Side-chain swaps in a nanobody against a YcfA-like protein

The target was a YcfA-like protein from Methanothermobacter, possibly a single domain of it. The site combined the loops at both ends of its chain with neighbouring helical surfaces.

Target sequence: MTGRIPPLSGVEVCKALQRDGFKNAGGKGSHRKLKKVDNEVRVVIVPLHDEIAPKTLNSILKQAKITRERFLELLK

Starting nanobody (VHH): QLQLVETGGGLVKPGGSLRLSCVVSGFTIRDSIMAWVRQAPGKELEWVSSIIPKRGRTYYEDSVKGRFTISTDNAKNTLYLQMSSLKPEDTAVYYCARVLDIDEDNELKYGHWGQGTQVTVSS

A model of the two together, with the target as the first chain:
Amino acid sequence: MTGRIPPLSGVEVCKALQRDGFKNAGGKGSHRKLKKVDNEVRVVIVPLHDEIAPKTLNSILKQAKITRERFLELLK
Amino acid sequence: QLQLVETGGGLVKPGGSLRLSCVVSGFTIRDSIMAWVRQAPGKELEWVSSIIPKRGRTYYEDSVKGRFTISTDNAKNTLYLQMSSLKPEDTAVYYCARVLDIDEDNELKYGHWGQGTQVTVSS
Repeated sequence: MTGRIPPLSGVEVCKALQRDGFKNAGGKGSHRKLKKVDNEVRVVIVPLHDEIAPKTLNSILKQAKITRERFLELLK
Repeated sequence: QLQLVETGGGLVKPGGSLRLSCVVSGFTIRDSIMAWVRQAPGKELEWVSSIIPKRGRTYYEDSVKGRFTISTDNAKNTLYLQMSSLKPEDTAVYYCARVLDIDEDNELKYGHWGQGTQVTVSS
């Protein structure tokens, strides 16, 4: 396993979530709220940091109910 | 069936330039996240640069920022690394790789690299 590649920014994470059907639902200052409605309502809060910490990304993916494999596909 | 072939390495003096190429078959670079990694003698593989061609996003390890440029030619299914201002510490075998997965620590797993191309920077 080689070192980490790119730290993902909050903006990049938001764009990936939007490719999964999440839509901008507001937010305050340094955070953006995204919402997806299908068979359930999912709300995700994404900090708009230049570099999202691994624990923060884990929390975001859990809120979004997106697997790491799916998230990788959304980044491509 | 999958092949990645790195070329363009060589012996160069400090301050010199090289362009590495990676011709890919068996998958489409445009639909992938691609990377250059390197292994210096006696050291572990380390990440150098990555590109997400579909998004137009490039990323660099701090020590190569401003000196290296990653790019693709999607029509030729080819990945490039333009290296300038080369230093002795850039001496390594360089591999191109595809990102396969993200682990539990949100670190990327690479796979499907070729035999590599040797870059030697020496006086």

All structures were modelled, and effects on binding were predicted from them rather than measured. Numbering is sequential along each chain, and residues belong to the nanobody unless assigned to the target.

At the start, CDR1 and CDR2 gathered around the target's last residue, Lys76, with CDR2 also reaching target Glu12 and Arg19. CDR3 lay against the helices bearing target Asn58, Arg68 and Leu72, while framework Trp47 met the target's N-terminal loop.

1. The first mutant combined p.Lys54Gln, p.Arg55Tyr and p.Leu108Ile, and was far less likely to bind than the start, by the model. In CDR2, Lys54 and Arg55 had rested against target Lys76, with Arg55 hydrogen-bonding to its backbone, while Leu108 in CDR3 had met target Ile5. The mutant could not be placed reliably, and no single swap could be blamed.

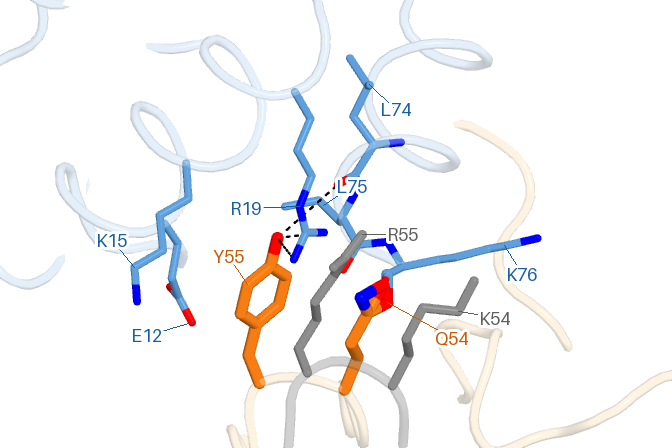
Swaps p.Arg55Tyr and p.Lys54Gln near target Arg19 and Lys76, with old side chains gray, new ones orange and target residues blue. Throughout, dashed lines are the polar contacts of just the one model drawn; the text follows the consensus of the predictions, so the two can differ.

2. For p.Asn106Gly in CDR3, the predicted effect was essentially neutral. Asn106 had hydrogen-bonded to target Asn58, Arg68 and the backbone of target Pro54. Glycine only grazed that surface, but the backbones of Ile102 and Glu104 gained bonds to target Arg68 and Asn58, respectively, perhaps compensating. The starting design was retained.

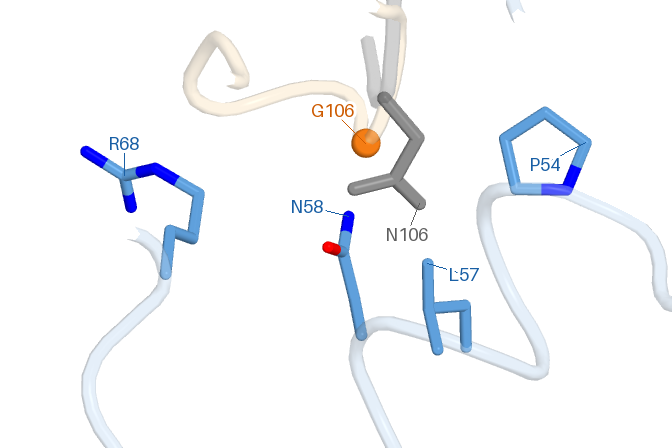
Swap p.Asn106Gly beside target Pro54, Leu57, Asn58 and Arg68.

3. The CDR2 swap p.Arg55His had a negative predicted effect. Arginine had sat close to the like charge of target Arg19, but had also packed against it and bonded to the backbone of target Lys76. With no dependable pose, it was unclear what histidine preserved.

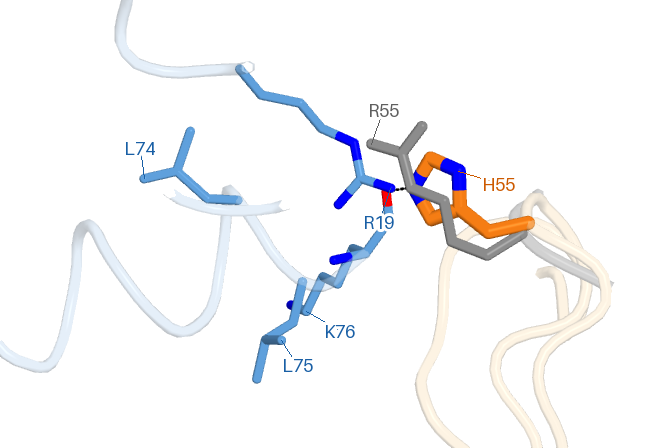
Swap p.Arg55His near target Arg19, Leu75 and Lys76.

4. Pairing p.Ile33Thr in CDR1 with p.Leu100Ile in CDR3 made binding much less likely in the model. Ile33 had leaned on target Lys76, whereas Leu100 had scarcely reached target Leu72. A smaller, polar threonine may have given up useful packing, but the swaps came together and the new arrangement was uncertain.

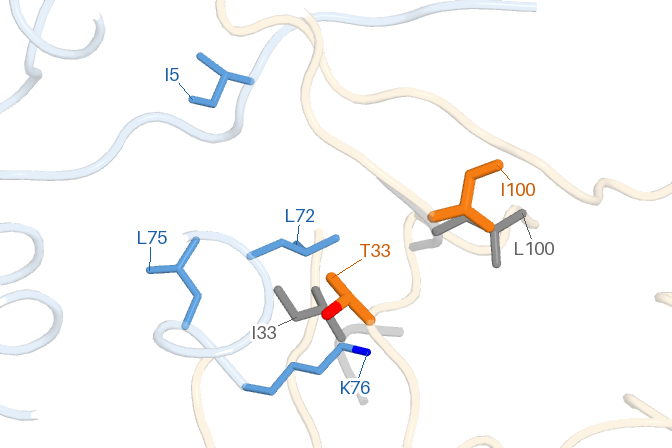
Swaps p.Ile33Thr and p.Leu100Ile with target Leu72, Leu75 and Lys76.

5. A mutant carrying p.Ser50Asn, p.Ile52Leu and p.Asn106Gly was predicted to be less likely to bind. Ser50 had brushed target Ile5 and Pro6, and Ile52 had lain against target Lys76. No convincing pose emerged. Since the glycine alone had been neutral, suspicion fell on the altered size or shape of the two CDR2 side chains.

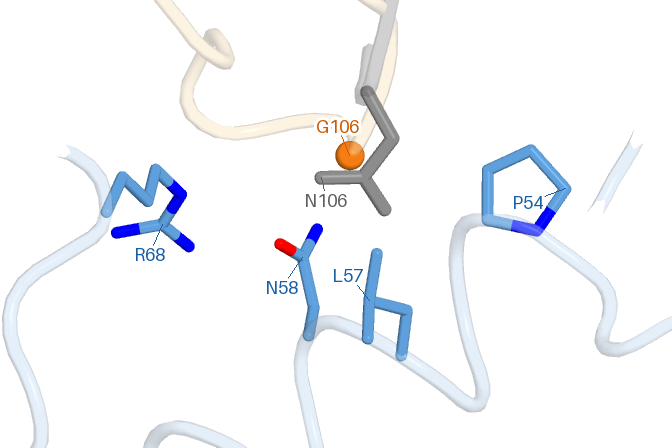
Swap p.Asn106Gly with target Pro54, Leu57, Asn58 and Arg68.

6. With p.Asp101Arg and p.Asn106Gly, both in CDR3, the predicted effect was positive, and this became the best design so far. The backbone bonds of mutant 2 returned, and Ser50 settled against target Pro6. Comparison with that mutant pointed to Arg101, at least alongside glycine. Yet arginine, like aspartate, only skimmed target Leu72, so its contacts did not explain the gain.

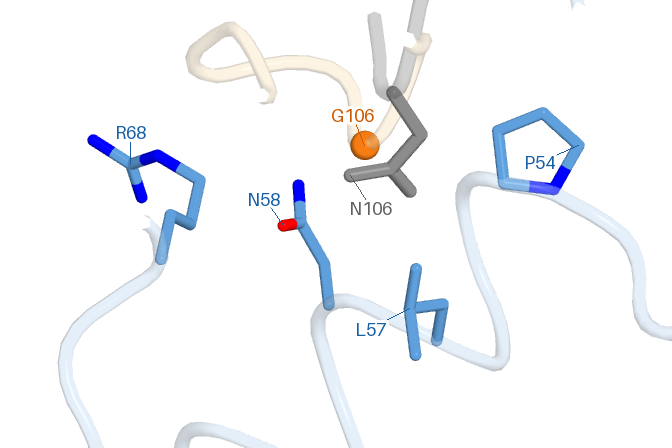
Swap p.Asn106Gly near target Pro54, Leu57, Asn58 and Arg68.

7. Adding p.Arg57Gly and p.Val99Thr to that design lowered the modelled likelihood of binding. Arg57 in CDR2 had formed a salt bridge with target Glu12, and glycine offered no lasting contact in its place. Thr99 in CDR3 kept valine's packing on target Leu72. The lost bridge was the more visible cause, though a hydroxyl beside leucine may also have cost something.

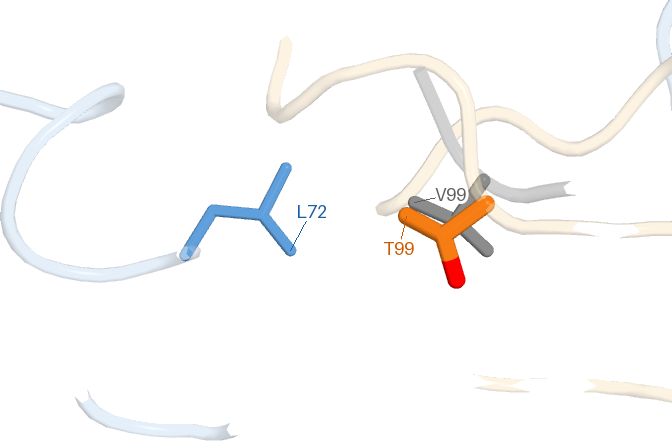
Swap p.Val99Thr beside target Leu72.

8. The predicted effect of p.Tyr59Leu with p.Ile102Asp was strongly negative. Tyr59 in CDR2 had covered target Pro6 and Pro7 and hydrogen-bonded to target Glu12; Ile102 in CDR3 had nestled against target Arg68, Phe71 and Leu72. The mutant's placement was unresolved, but leucine lacks the ring and hydroxyl, and aspartate suits a largely hydrophobic patch poorly, so either could have hurt.

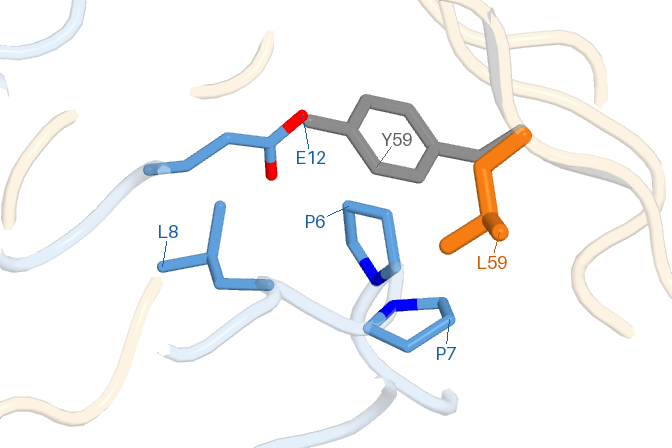
Swap p.Tyr59Leu laid onto the earlier design's pose, with target Pro6, Pro7 and Glu12.

9. Together, p.Arg55Val and p.Gly111Ile left the nanobody far less likely to bind, by the model. Arg55 had bonded to the backbone of target Leu75 and Lys76, which a valine side chain cannot do. Gly111 had made no steady target contact, though added bulk there might have disturbed CDR3. There was no trustworthy pose to check either idea.

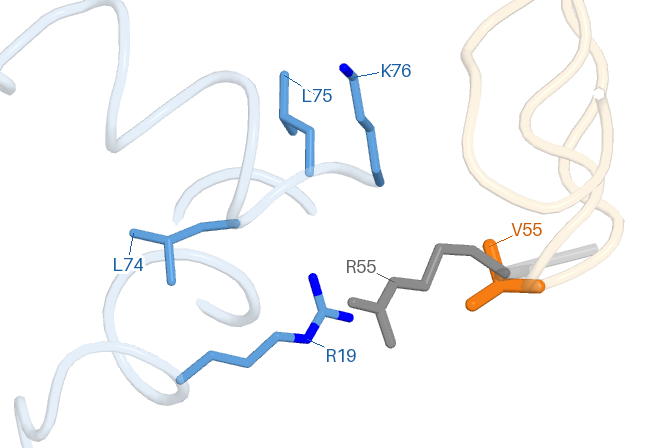
Swap p.Arg55Val laid onto the earlier design's pose, with target Arg19, Leu75 and Lys76.

10. The combination of p.Pro53Ala, p.Arg55His and p.Val99Ile was negative in the prediction. Pro53 had not consistently touched the target, but its rigid ring may have shaped CDR2 around Arg55. Val99 had met target Leu72, where isoleucine would need more room. The complex was too uncertain to show which change mattered.

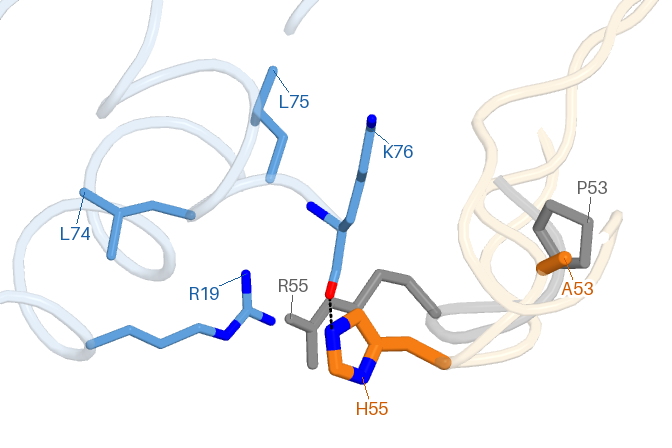
Swaps p.Arg55His and p.Pro53Ala near target Arg19, Leu75 and Lys76.

11. Tried alone on the best design so far, p.Arg55His again made predicted binding less likely. This time histidine could be placed: it kept the bonds to the backbone of target Leu75 and Lys76, packed on that lysine, and replaced the like-charge pairing with a hydrogen bond to target Arg19. These apparently favorable contacts did not account for the decline.

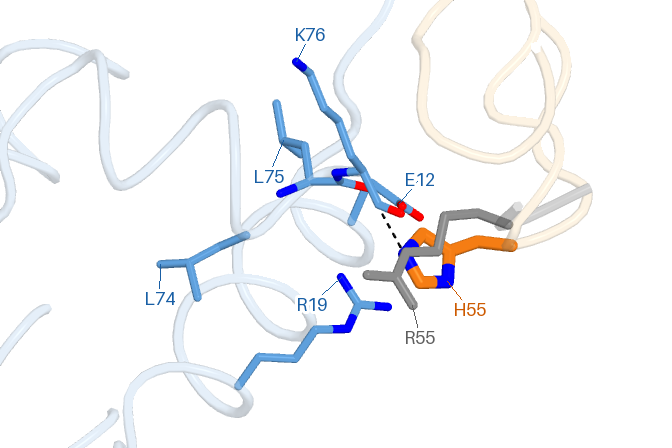
Swap p.Arg55His with target Glu12, Arg19, Leu75 and Lys76.

12. For p.Arg55His, p.Arg57Asn and p.Ile102Leu, the model gave a negative effect. His55 bonded to target Arg19, but Asn57 hardly reached target Glu12, and the salt bridge was gone. Leu102 lay against target Leu57 and Arg68, giving up target Phe71 and Leu72, and Val99 also left the latter. Poorer cover of that hydrophobic patch may have contributed.

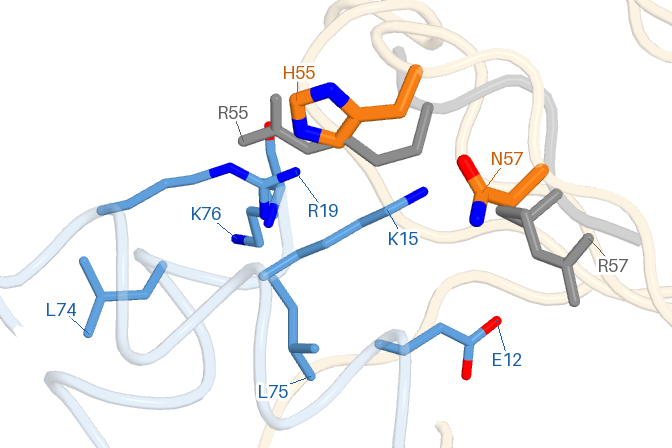
Swaps p.Arg55His and p.Arg57Asn near target Glu12, Arg19 and Lys76.

13. The mutant with p.Arg55His, p.Arg57Asn and p.Leu100Asp was more likely to bind, by the model, and all three swaps were carried forward. His55 hydrogen-bonded to target Arg19 and the target's C-terminal backbone, and Asn57 to target Glu12. Trp47 gained packing on target Ile5 and Leu108 on target Leu8, although Val99 lost target Leu72. Asp100, like the leucine before it, only grazed that residue. The contrast with mutant 12 could have reflected Asp100, the retained Ile102, or both.

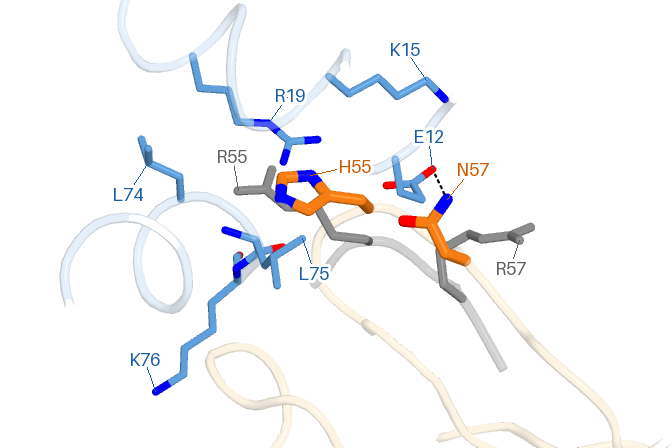
Swaps p.Arg55His and p.Arg57Asn with target Glu12, Arg19, Leu75 and Lys76.

14. A large negative effect was predicted for p.Asp31Trp, p.Gly106Gln and p.Tyr110Leu. Position 31 in CDR1 stayed at the fringe of target Lys76. Gln106 packed around target Asn58 and bonded to it, but the backbones of Glu104 and Asp105 lost their bonds to that residue. Leu110 met target Ile5, where tyrosine had covered target Met1 and Pro6, and Trp47 also left that proline. The new contacts apparently did not repay those displaced.

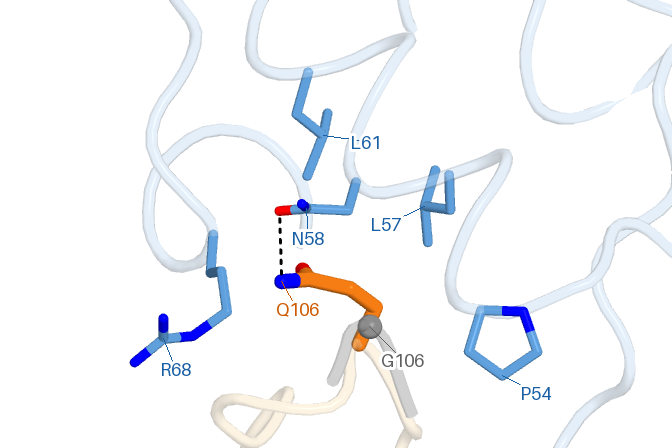
Swap p.Gly106Gln beside target Pro54, Leu57, Asn58 and Arg68.

15. The single CDR3 swap p.Asp103Asn raised the predicted likelihood of binding and joined the best design so far. Both residues bonded to target Arg68 through their backbone, and Asp105 lost its backbone bond to target Asn58. The contacts therefore offered no explanation; removing a charge from an acidic stretch may have eased repulsion within the loop.

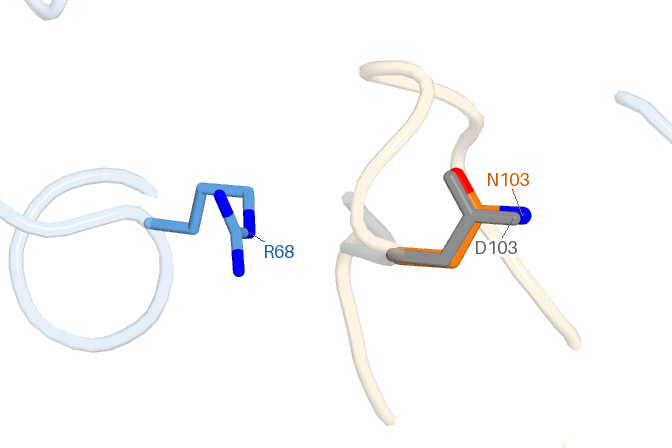
Swap p.Asp103Asn beside target Arg68.

16. At the next position, p.Glu104Tyr had a strongly negative predicted effect. The backbone bond to target Asn58 survived, so no lost contact explained it. Glutamate may have offered longer-range attraction to target Arg68, or the aromatic ring may have suited the loop poorly.

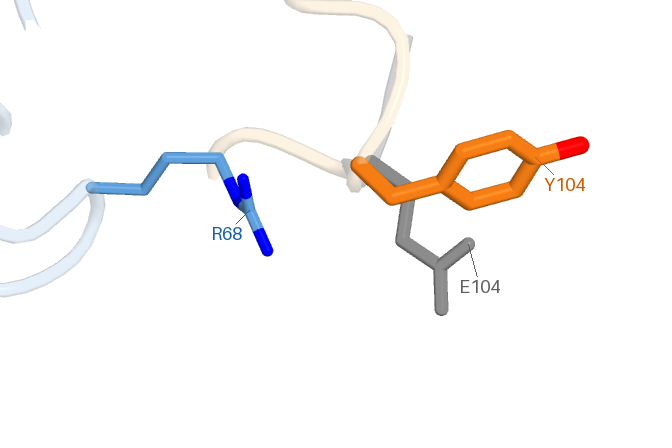
Swap p.Glu104Tyr beside target Arg68.

17. With p.Ala97Tyr, p.Glu104Asp and p.Tyr110Lys in CDR3, binding became far less likely, by the model. The pose shifted, and the bulky Tyr97 just reached target Met1 and Arg4. Asp104 lost the backbone bond to target Asn58, and Lys110 did not replace tyrosine's packing on target Pro6. Lys54 and His55 also lost packing on target Lys76 and Arg19, respectively, suggesting that the disturbance spread to CDR2.

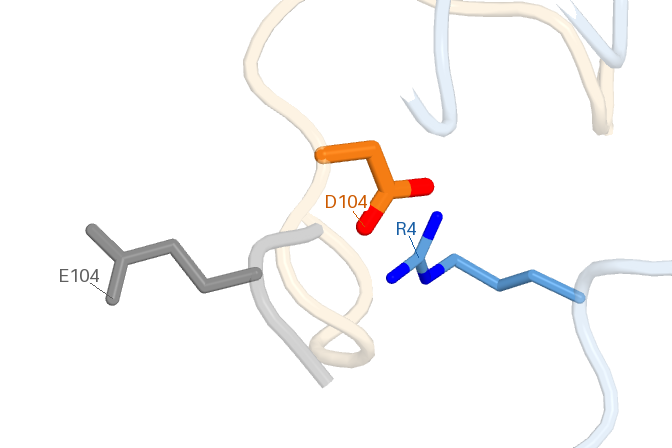
Swap p.Glu104Asp with target Arg4, the old binder laid onto the new pose.

18. On its own, p.Ile33Glu in CDR1 produced a large negative effect in the prediction. Isoleucine had packed against target Leu75 and Lys76, and the mutant had no reliable pose. Although a carboxylate might seem a natural partner for lysine, this position probably needed a nonpolar surface against the leucine and the lysine's carbon chain, consistent with mutant 4.

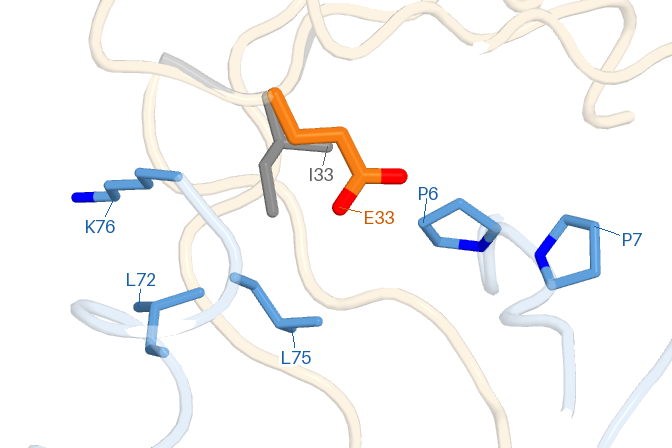
Swap p.Ile33Glu laid onto the earlier design's pose, with target Leu72, Leu75 and Lys76.

19. The CDR3 pair p.Arg101Gly and p.Leu108Ile made the design much less likely to bind, as modelled. Position 101 still only skimmed target Leu72. Ile108 traded target Pro6 for Ile5 and formed a backbone-to-backbone bond with target Gly3. Glu107 lost its packing on target Ile5 and Pro54, and Tyr59 took over from Asn57 in packing on target Glu12. Glycine's flexibility or isoleucine's branching might have rearranged the loop.

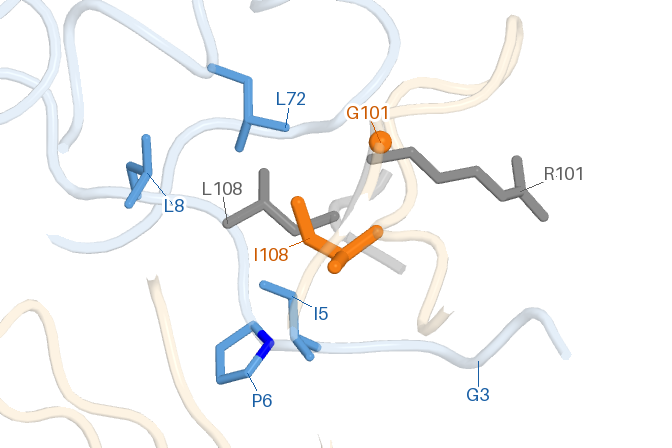
Swaps p.Leu108Ile and p.Arg101Gly with target Gly3, Ile5, Pro6 and Leu72.

The best design overall was mutant 15, carrying p.Arg55His, p.Arg57Asn, p.Leu100Asp, p.Asp101Arg, p.Asp103Asn and p.Asn106Gly. By the model it was far more likely to bind than the start, and its interface was predicted with moderate confidence.

Final sequence: QLQLVETGGGLVKPGGSLRLSCVVSGFTIRDSIMAWVRQAPGKELEWVSSIIPKHGNTYYEDSVKGRFTISTDNAKNTLYLQMSSLKPEDTAVYYCARVDRINEDGELKYGHWGQGTQVTVSS

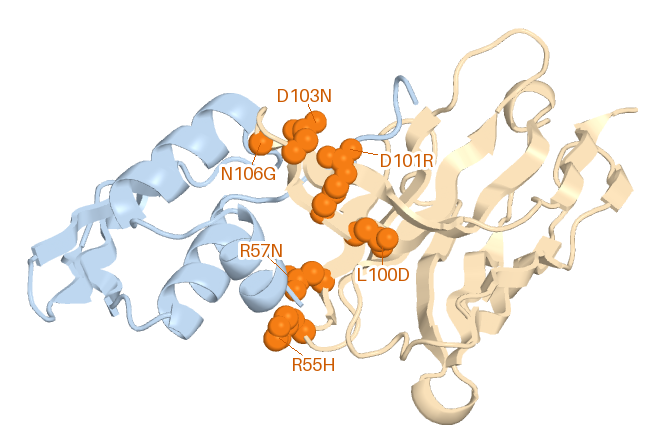
The final complex, with the target pale blue, the binder pale orange and side chains that differ from the start as orange spheres.

Overall, the predictions favored nonpolar packing at both ends of the target chain. Ile33, Ile52 and Lys54 surrounded target Lys76, while Trp47, Tyr59, Leu108 and Tyr110 covered the target's Pro6 to Leu8 stretch, and framework Leu45 and Trp113 met target Met1. At positions 55 and 57 they favored hydrogen-bonding side chains facing the target's C-terminal backbone, Arg19 and Glu12. Histidine and asparagine came out ahead there only together, with Asp100 and Ile102 present; histidine alone was unfavorable.

In CDR3, the predictions favored hydrophobic Ile102 against target Arg68 and Leu72, backbone bonds to target Asn58 and Arg68, neutral asparagine at 103 and glutamate at 104. Glycine sufficed at 106, and arginine was preferred at 101 for reasons the contacts did not reveal. The clearest things to avoid were an acid at 33 and tyrosine at 104. Less certainly, because the swaps came in groups, the predictions also argued against removing the rings at 59 and 110, putting isoleucine at 108, or placing a charge at 102.